The target is a nuclear transport factor 2 family protein from Pseudomonadota, or possibly a single domain of it. Its binding site combines a short helix, a neighbouring stretch of β-sheet and the surrounding loops.

Target sequence: MNKIKLLSITMTLFTFFLPALSYADALTGKEYQAVVKTAYDYFNGAANGDQALLANAFDMEFGDVKMITVNKDTAKETIKTVPLKAFSSYFTKATKDTWVANILSVDIVDDKMAMVKLDFDTPKTHYIDYLVMYKRENGWRIVNKTFVAKKK

Starting binder, a 70-residue minibinder: MTYREKVKKILKEVKRRMEAGEDVDDLVKQLKEIAREAKRAKATDHIEPLITILLFFIEQGDTDALDPPL

Co-folded model of the target and the binder:
């Protein structure tokens, strides 16, 4: 095959493939933005006591938060589980503090599952959150929050 | 007095003592007892999971997190 025929075949395959790549890139960009928005709905919902934002962020039916606790006397570690519906009820008014959200990483699988690593930055503590999400019928929802507290 | 009102009263003293560097172990025991009572009574105000969250923040020494709107 001469170089012109090979280049023509390559250009044909590339042209045929371009619309699919553009469509996939738009879907990936859309899902990335939606996942990040879900993380910010949690942060802003918590920071403002905004139950509508928290309901957009959390799976209120199946979602939970895990917390590692340590017994002061025995040093025994346990894990506590709290439903996200109950956790959301903790946030009923705007914080008087300066809180900052820093998205540290986003990982998305097949526009179905995602993980956001969030630095929930408060005056005395970085709460480093792993927010695991599913795409539900009504959009992305956090189904699990697991975190550590890093004192400043 | 409701469970929320009881917790709110205890939490105010917890926060004051922690900011002053004082021990809170007796208040933690009271919060745990309220959680047990609410569970036995099948309370519907979500006080048991709220106390779980509060006890976590007390353990961390995070006094800024101890100002939830109860």
């Amino acid at each position: 095959m001469n170089k012109i025929k090979l280049l023509s075949i390559t250009m044909t395959l590339f042209t045929f493939f371009l619309p699919a790549l553009s469509y996939a890139d738009a879907l990936t960009g859309k899902e990335y933005q939606a996942v990040v928005k879900t993380a910010y709905d949690y942060f802003n919902g918590a920071a403002n006591g905004d139950q509508a934002l928290l309901a957009n962020a959390f799976d209120m039916e199946f979602g939970d938060v895990k917390m590692i606790t340590v017994n002061k006397d025995t040093a025994k570690e346990t894990i506590k589980t709290v439903p996200l519906k109950a956790f959301s009820s903790y946030f009923t008014k705007a914080t008087k503090d300066t809180w900052v959200a820093n998205i540290l990483s986003v990982d998305i699988v097949d526009d179905k599952m995602a993980m956001v690593k969030l630095d929930f930055d408060t005056p005395k503590t970085h709460y480093i959150d792993y927010l695991v999400m599913y795409k539900r019928e009504n959009g992305w929802r956090i189904v699990n929050k697991t975190f550590v507290a890093k004192k400043k | 007095m409701t469970y929320r009102e009881k917790v709110k009263k205890i939490l105010k003293e917890v926060k004051r003592r922690m900011e002053a560097g004082e021990d809170v172990d007796d208040l933690v025991k009271q919060l745990k007892e309220i959680a047990r009572e609410a569970k036995r009574a099948k309370a519907t105000d979500h006080i048991e999971p709220l106390i779980t969250i509060l006890l976590f923040f007390i353990e961390q020494g995070d006094t800024d997190a101890l100002d939830p709107p109860l």

All structures and binding outcomes here are predictions, with no experiment behind them.

The binder's third helix lies across target V82, F87 and Y90 and reaches M67, Y127 and F147 on the sheet. Its fourth helix runs beside target residues 90 to 97. Edits always refer to the binder, and each variant is compared with the parent, the best design so far.

For R4K, computed binding is essentially unaltered. R4, in the first helix, only grazes target S89, and the shorter lysine makes no lasting contact. There seems to be little to lose here, and the starting design remains the parent.

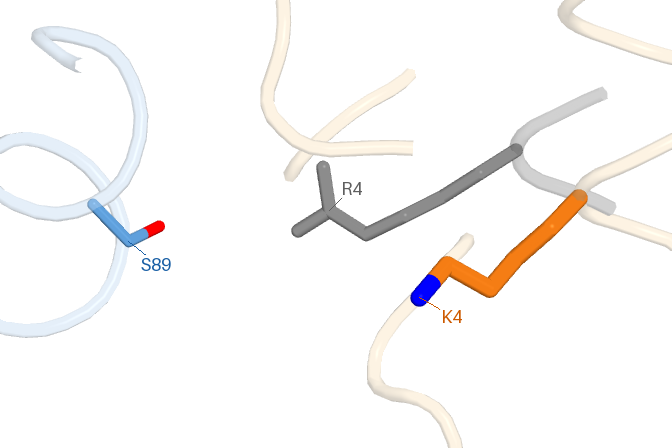
R4K near target S89, with the old side chain in gray, the new one in orange and target residues in blue. Throughout, dashed lines are the polar contacts of just the one model drawn; the text counts only contacts that most of the models share.

Introducing F57L/P69S leaves predicted affinity about where it was. In the third helix, leucine keeps the phenylalanine's contact with target Y90 but no longer reaches Y127. Near the C-terminus, P69 rests against target T92 and K93 and has a backbone hydrogen bond to T92, whereas serine only brushes T92. These losses appear tolerable, but neither edit is kept.

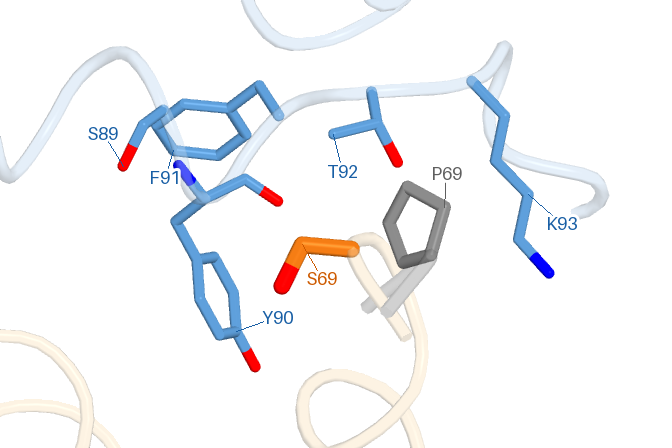
P69S with target S89, Y90, F91, T92 and K93.

In a word, the prediction for D64Y/P69N is neutral. D64, in the fourth helix, touches target K124 but sits close to the like charge of D97. Tyrosine removes that repulsion and lies against D97, P123 and K124, while N69 retains the backbone bond to T92 and the contact with K93. Giving up an acid beside a lysine may offset the relief, though the paired edits cannot be separated. The parent stays.

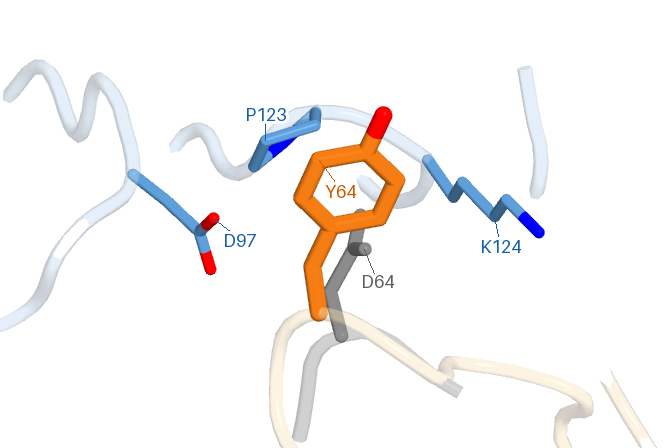
D64Y with target D97, P123 and K124.

Computed binding is about the same with D25T. The second helix loses its salt bridge to target K72, and threonine finds no replacement partner. That ion pair probably contributes little, as is common at the wet edge of an interface. The edit is not adopted.

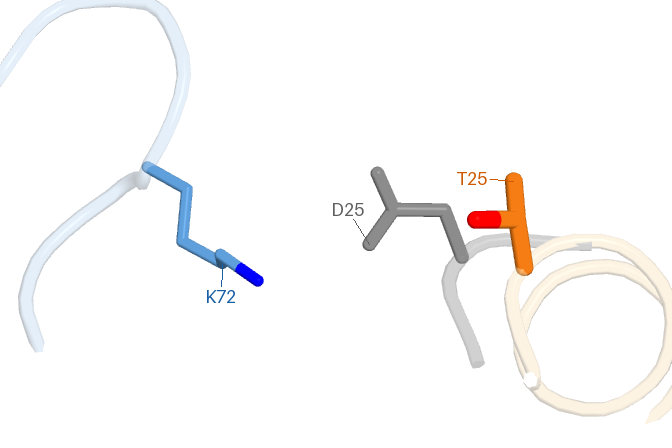
D25T with target K72.

Putting L66W into the binder preserves its predicted affinity. L66, in the fourth helix, scarcely meets target Y90, while W66 makes a backbone hydrogen bond to it. Binder I53 also gains target M67, but L50 and L54 come away from Y90. This looks like an even trade, and the parent is unchanged.

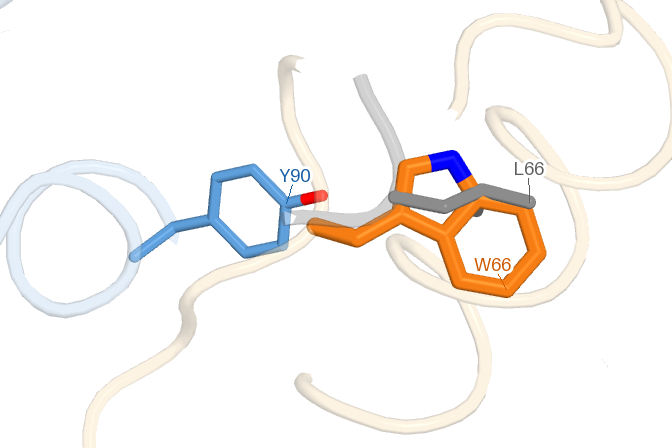
L66W with target Y90.

I would sum up the prediction for I53Y/A65I as worse. I53 sits mid-interface against target V82, F87 and Y90, and A65 has a backbone hydrogen bond to Y90. The variant cannot be placed on the target with confidence, so there are no new contacts to interpret. Both side chains grow and crowding is plausible, but I cannot blame either alone. Both edits are dropped.

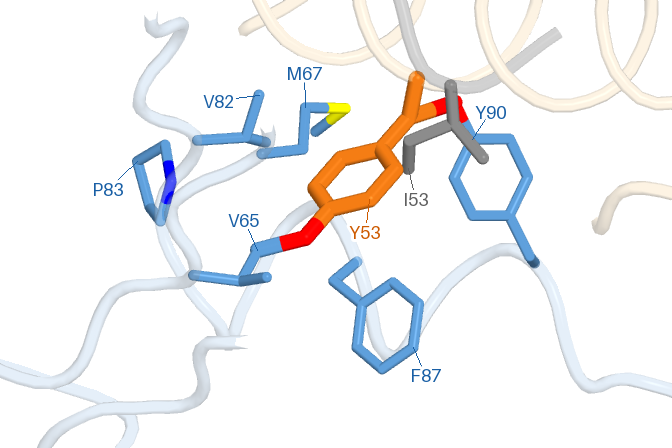
I53Y with target V65, M67, V82, P83, F87 and Y90.

With F57L alone, modelled binding is much the same. Leucine again holds target Y90 and lets go of Y127, while binder P69 picks up Y90. The phenyl ring's contact with Y127 therefore seems dispensable. The parent keeps F57.

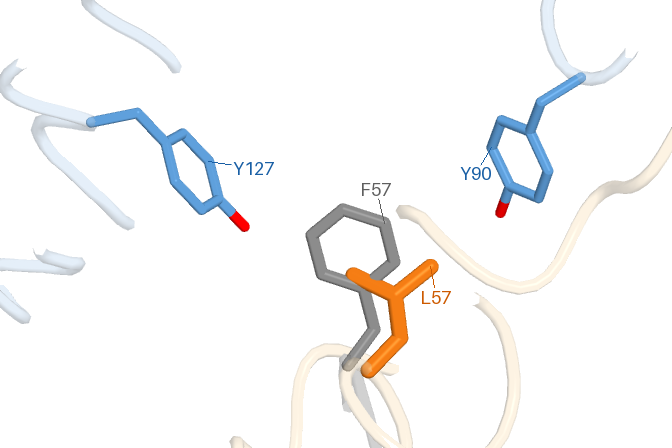
F57L with target Y90 and Y127.

Introducing P69M raises predicted affinity. Position 69 gives up target T92 and K93 and instead lays a long, flexible, nonpolar side chain against Y90. The backbone bond to T92 passes to binder P68, and R4 gains a hydrogen bond to the backbone of target S89, although D67 now lies near the like charge of target D97. Methionine suits an aromatic surface, and may cover this tyrosine in a way that proline, serine and asparagine cannot. This variant becomes the parent.

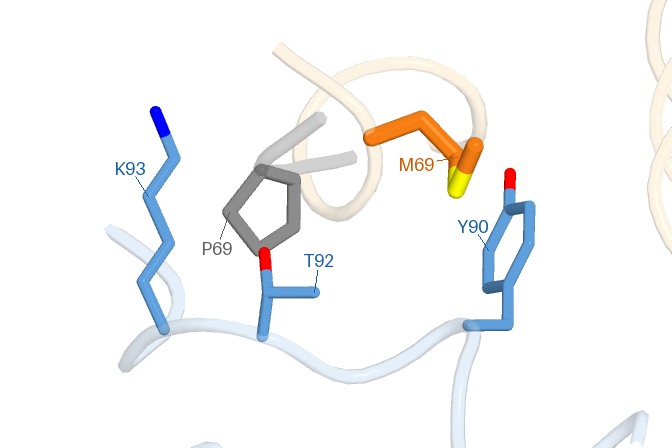
P69M with target Y90, T92 and K93.

For D67L, my word for the prediction is worse. Leucine removes the repulsion from target D97 but makes only glancing contact with it and K93. Binder L70 gains a backbone bond to K93, while D64 loses the salt bridge it makes to target K124 in the parent. I suspect this charged edge offers leucine too little to make up for that loss. D67 is retained.

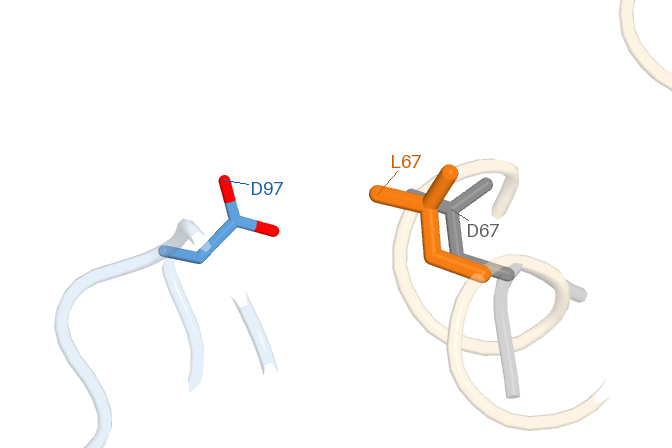
D67L with target D97.

The calculation for A43S gives unaltered binding. Neither side chain at this loop position makes a steady contact with the target. The bond from binder R4 to target S89 disappears at no evident cost, suggesting that it is a minor one. The parent stays.

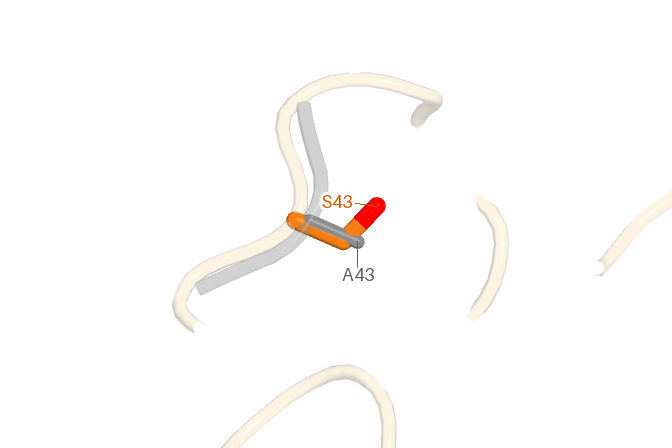
A43S, with no target residue close enough to be drawn.

P68T lowers the binder's predicted affinity. Proline lies against target Y90 and F91 and has a backbone bond to T92. Threonine pairs its backbone with those of T92 and K93 and moves against T95 and W99. Binder H46 and L50 gain backbone bonds to Y90, but P49 and T52 lose target A86 and V82, the R4 bond goes, and binder K15 approaches the like charge of K93. The tail's new hold seems to come at the third helix's expense, and the edit is discarded.

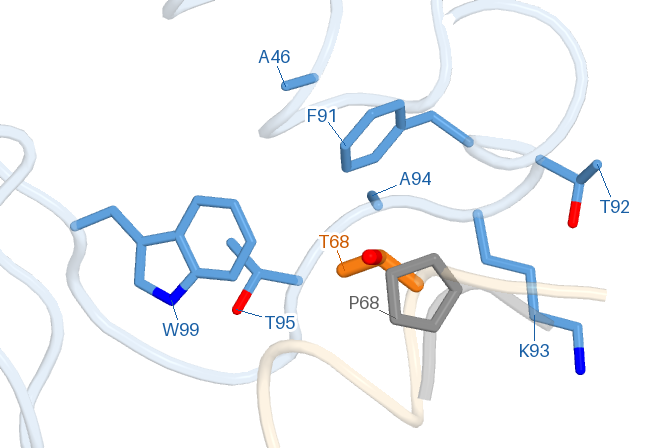
P68T with target A46, F91, T92, K93, A94, T95 and W99.

P68V I would call neutral in the prediction. It produces much the same rearrangement, with the same backbone pairing and the same losses at P49 and T52, and binder L54 also leaves target Y90. Valine, however, touches F91 and K93 as well as T95 and W99, and the R4 bond survives. It has a methyl where threonine has a hydroxyl, so better nonpolar packing may be what repays the shift. The parent keeps its proline.

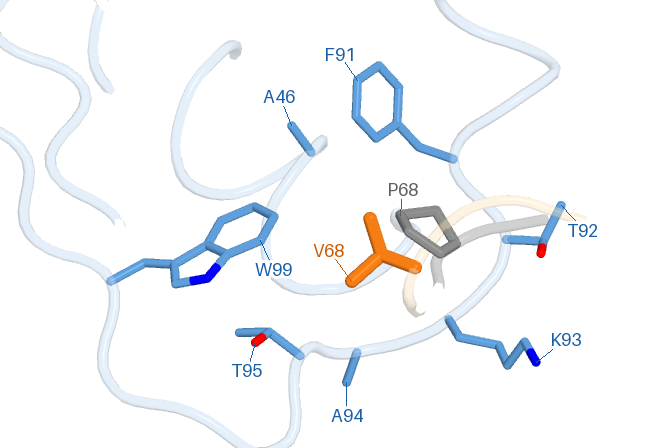
P68V with target A46, F91, T92, K93, A94, T95 and W99.

Computed binding is weaker with I53F. The ring keeps target F87 and Y90 and reaches M67 and F147, but loses V82, while binder P49 gains P83. Reaching further does not help, which suggests that this hydrophobic patch fits a compact, branched side chain better than a flat ring. I53 stays.

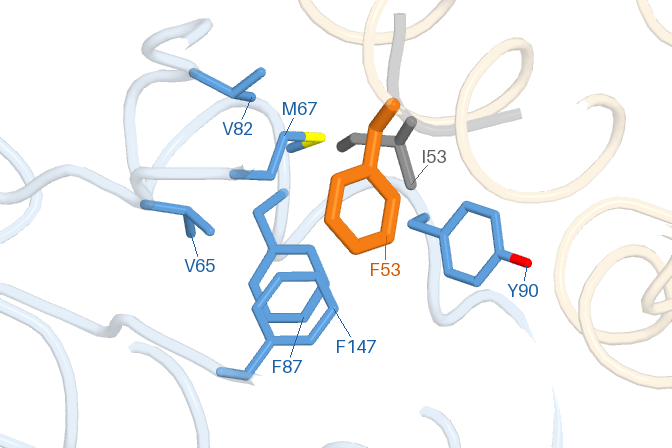
I53F with target V65, M67, V82, F87, Y90 and F147.

Introducing I53E/A65P sharply reduces predicted affinity. Glutamate loses target V82 and places a charge among M67, F87 and Y90. Proline, which has no amide hydrogen, loses the backbone bond to Y90 and only skims Y127. Binder D64 trades its K124 salt bridge for target T122 and P123, E59 loses its bond to the backbone of V70, and Q60 leaves A149. Either the poorly solvated charge or the proline could be responsible, and neither is kept.

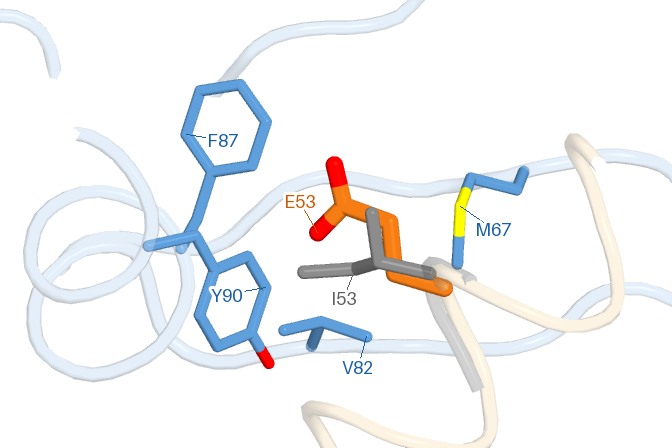
I53E with target M67, V82, F87 and Y90.

My verdict on the prediction for K9A/L54I is much better. Position 9, in the first helix, has no steady target contact before or after, and I54 touches target Y90 less than the leucine did. The contacts do not explain the gain. Alanine's preference for helices or altered packing within the binder might contribute, but neither edit is tested alone. Both pass into the new parent.

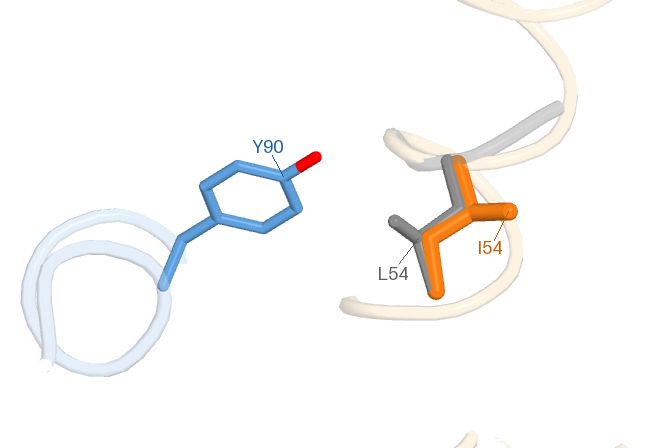
L54I with target Y90.

For L66I, computed binding is far weaker. Both isomers make only slight contact with target Y90, and the one addition is binder D64 pressing against target D97. That brings two acids together, though it hardly accounts for so large a drop. Since tryptophan was tolerated in an earlier parent, branching next to the helical backbone is a likelier problem than bulk. L66 is retained.

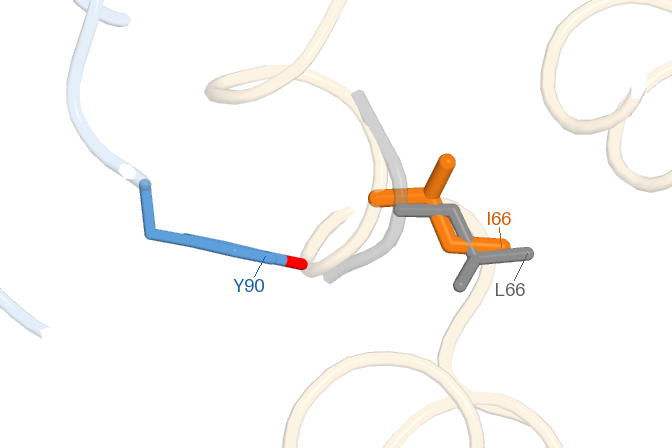
L66I with target Y90.

Introducing F57H increases predicted affinity. Histidine lies against both target Y90 and Y127, as phenylalanine did. Around it, binder F56 gains target A149, D67 gains a backbone bond to K93, and D62 loses its hydrogen bond to Y127 while coming to rest against K124. Since leucine made no difference in the starting design, a small polar ring may suit these two tyrosines better than plain hydrocarbon. The edit is carried forward.

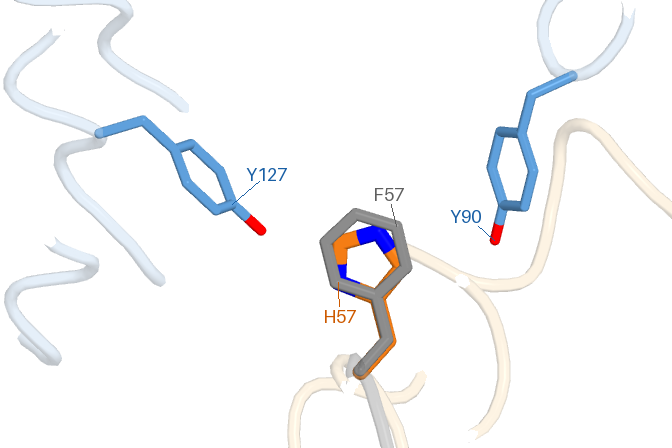
F57H with target Y90 and Y127.

The best design overall is therefore K9A/L54I/F57H/P69M. It has a confidently modelled interface and is predicted to bind far better than the starting binder.

Its sequence: MTYREKVKAILKEVKRRMEAGEDVDDLVKQLKEIAREAKRAKATDHIEPLITIILFHIEQGDTDALDPML

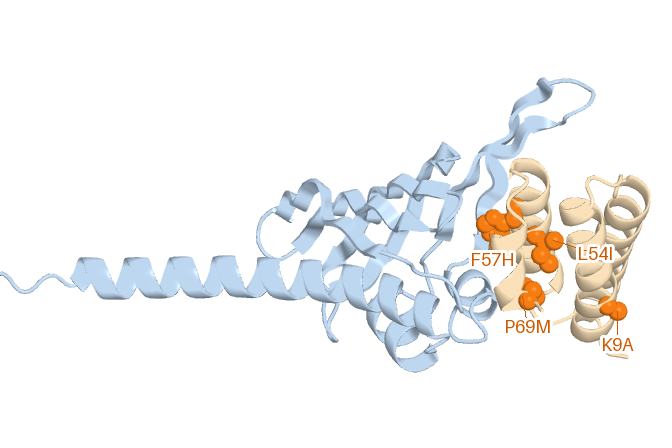
The final complex, with the target in pale blue, the binder in pale orange and side chains that differ from the start as orange spheres.

The predictions favor a binder that surrounds target Y90, using L50, I53, H57, P68 and M69 together with a backbone hydrogen bond from A65. Position 53 does best as isoleucine against target V82, F87 and Y90, position 57 as a small polar ring against Y90 and Y127, and position 69 as a flexible nonpolar chain. Binder P49, T52 and F56 extend the packing over target A86, V82, M67 and F147, while E59, Q60 and D62 to D64 supply a polar rim, including the salt bridge to K124. A9 and I54 are favored as a pair, for reasons the interface does not reveal.

The models argue against an aromatic ring at 53, threonine at 68, leucine at 67 and especially isoleucine at 66. Tyrosine or glutamate at 53 also fares poorly when combined with isoleucine or proline, respectively, at 65. The substitutions tried at peripheral positions 4, 25 and 43 make little predicted difference.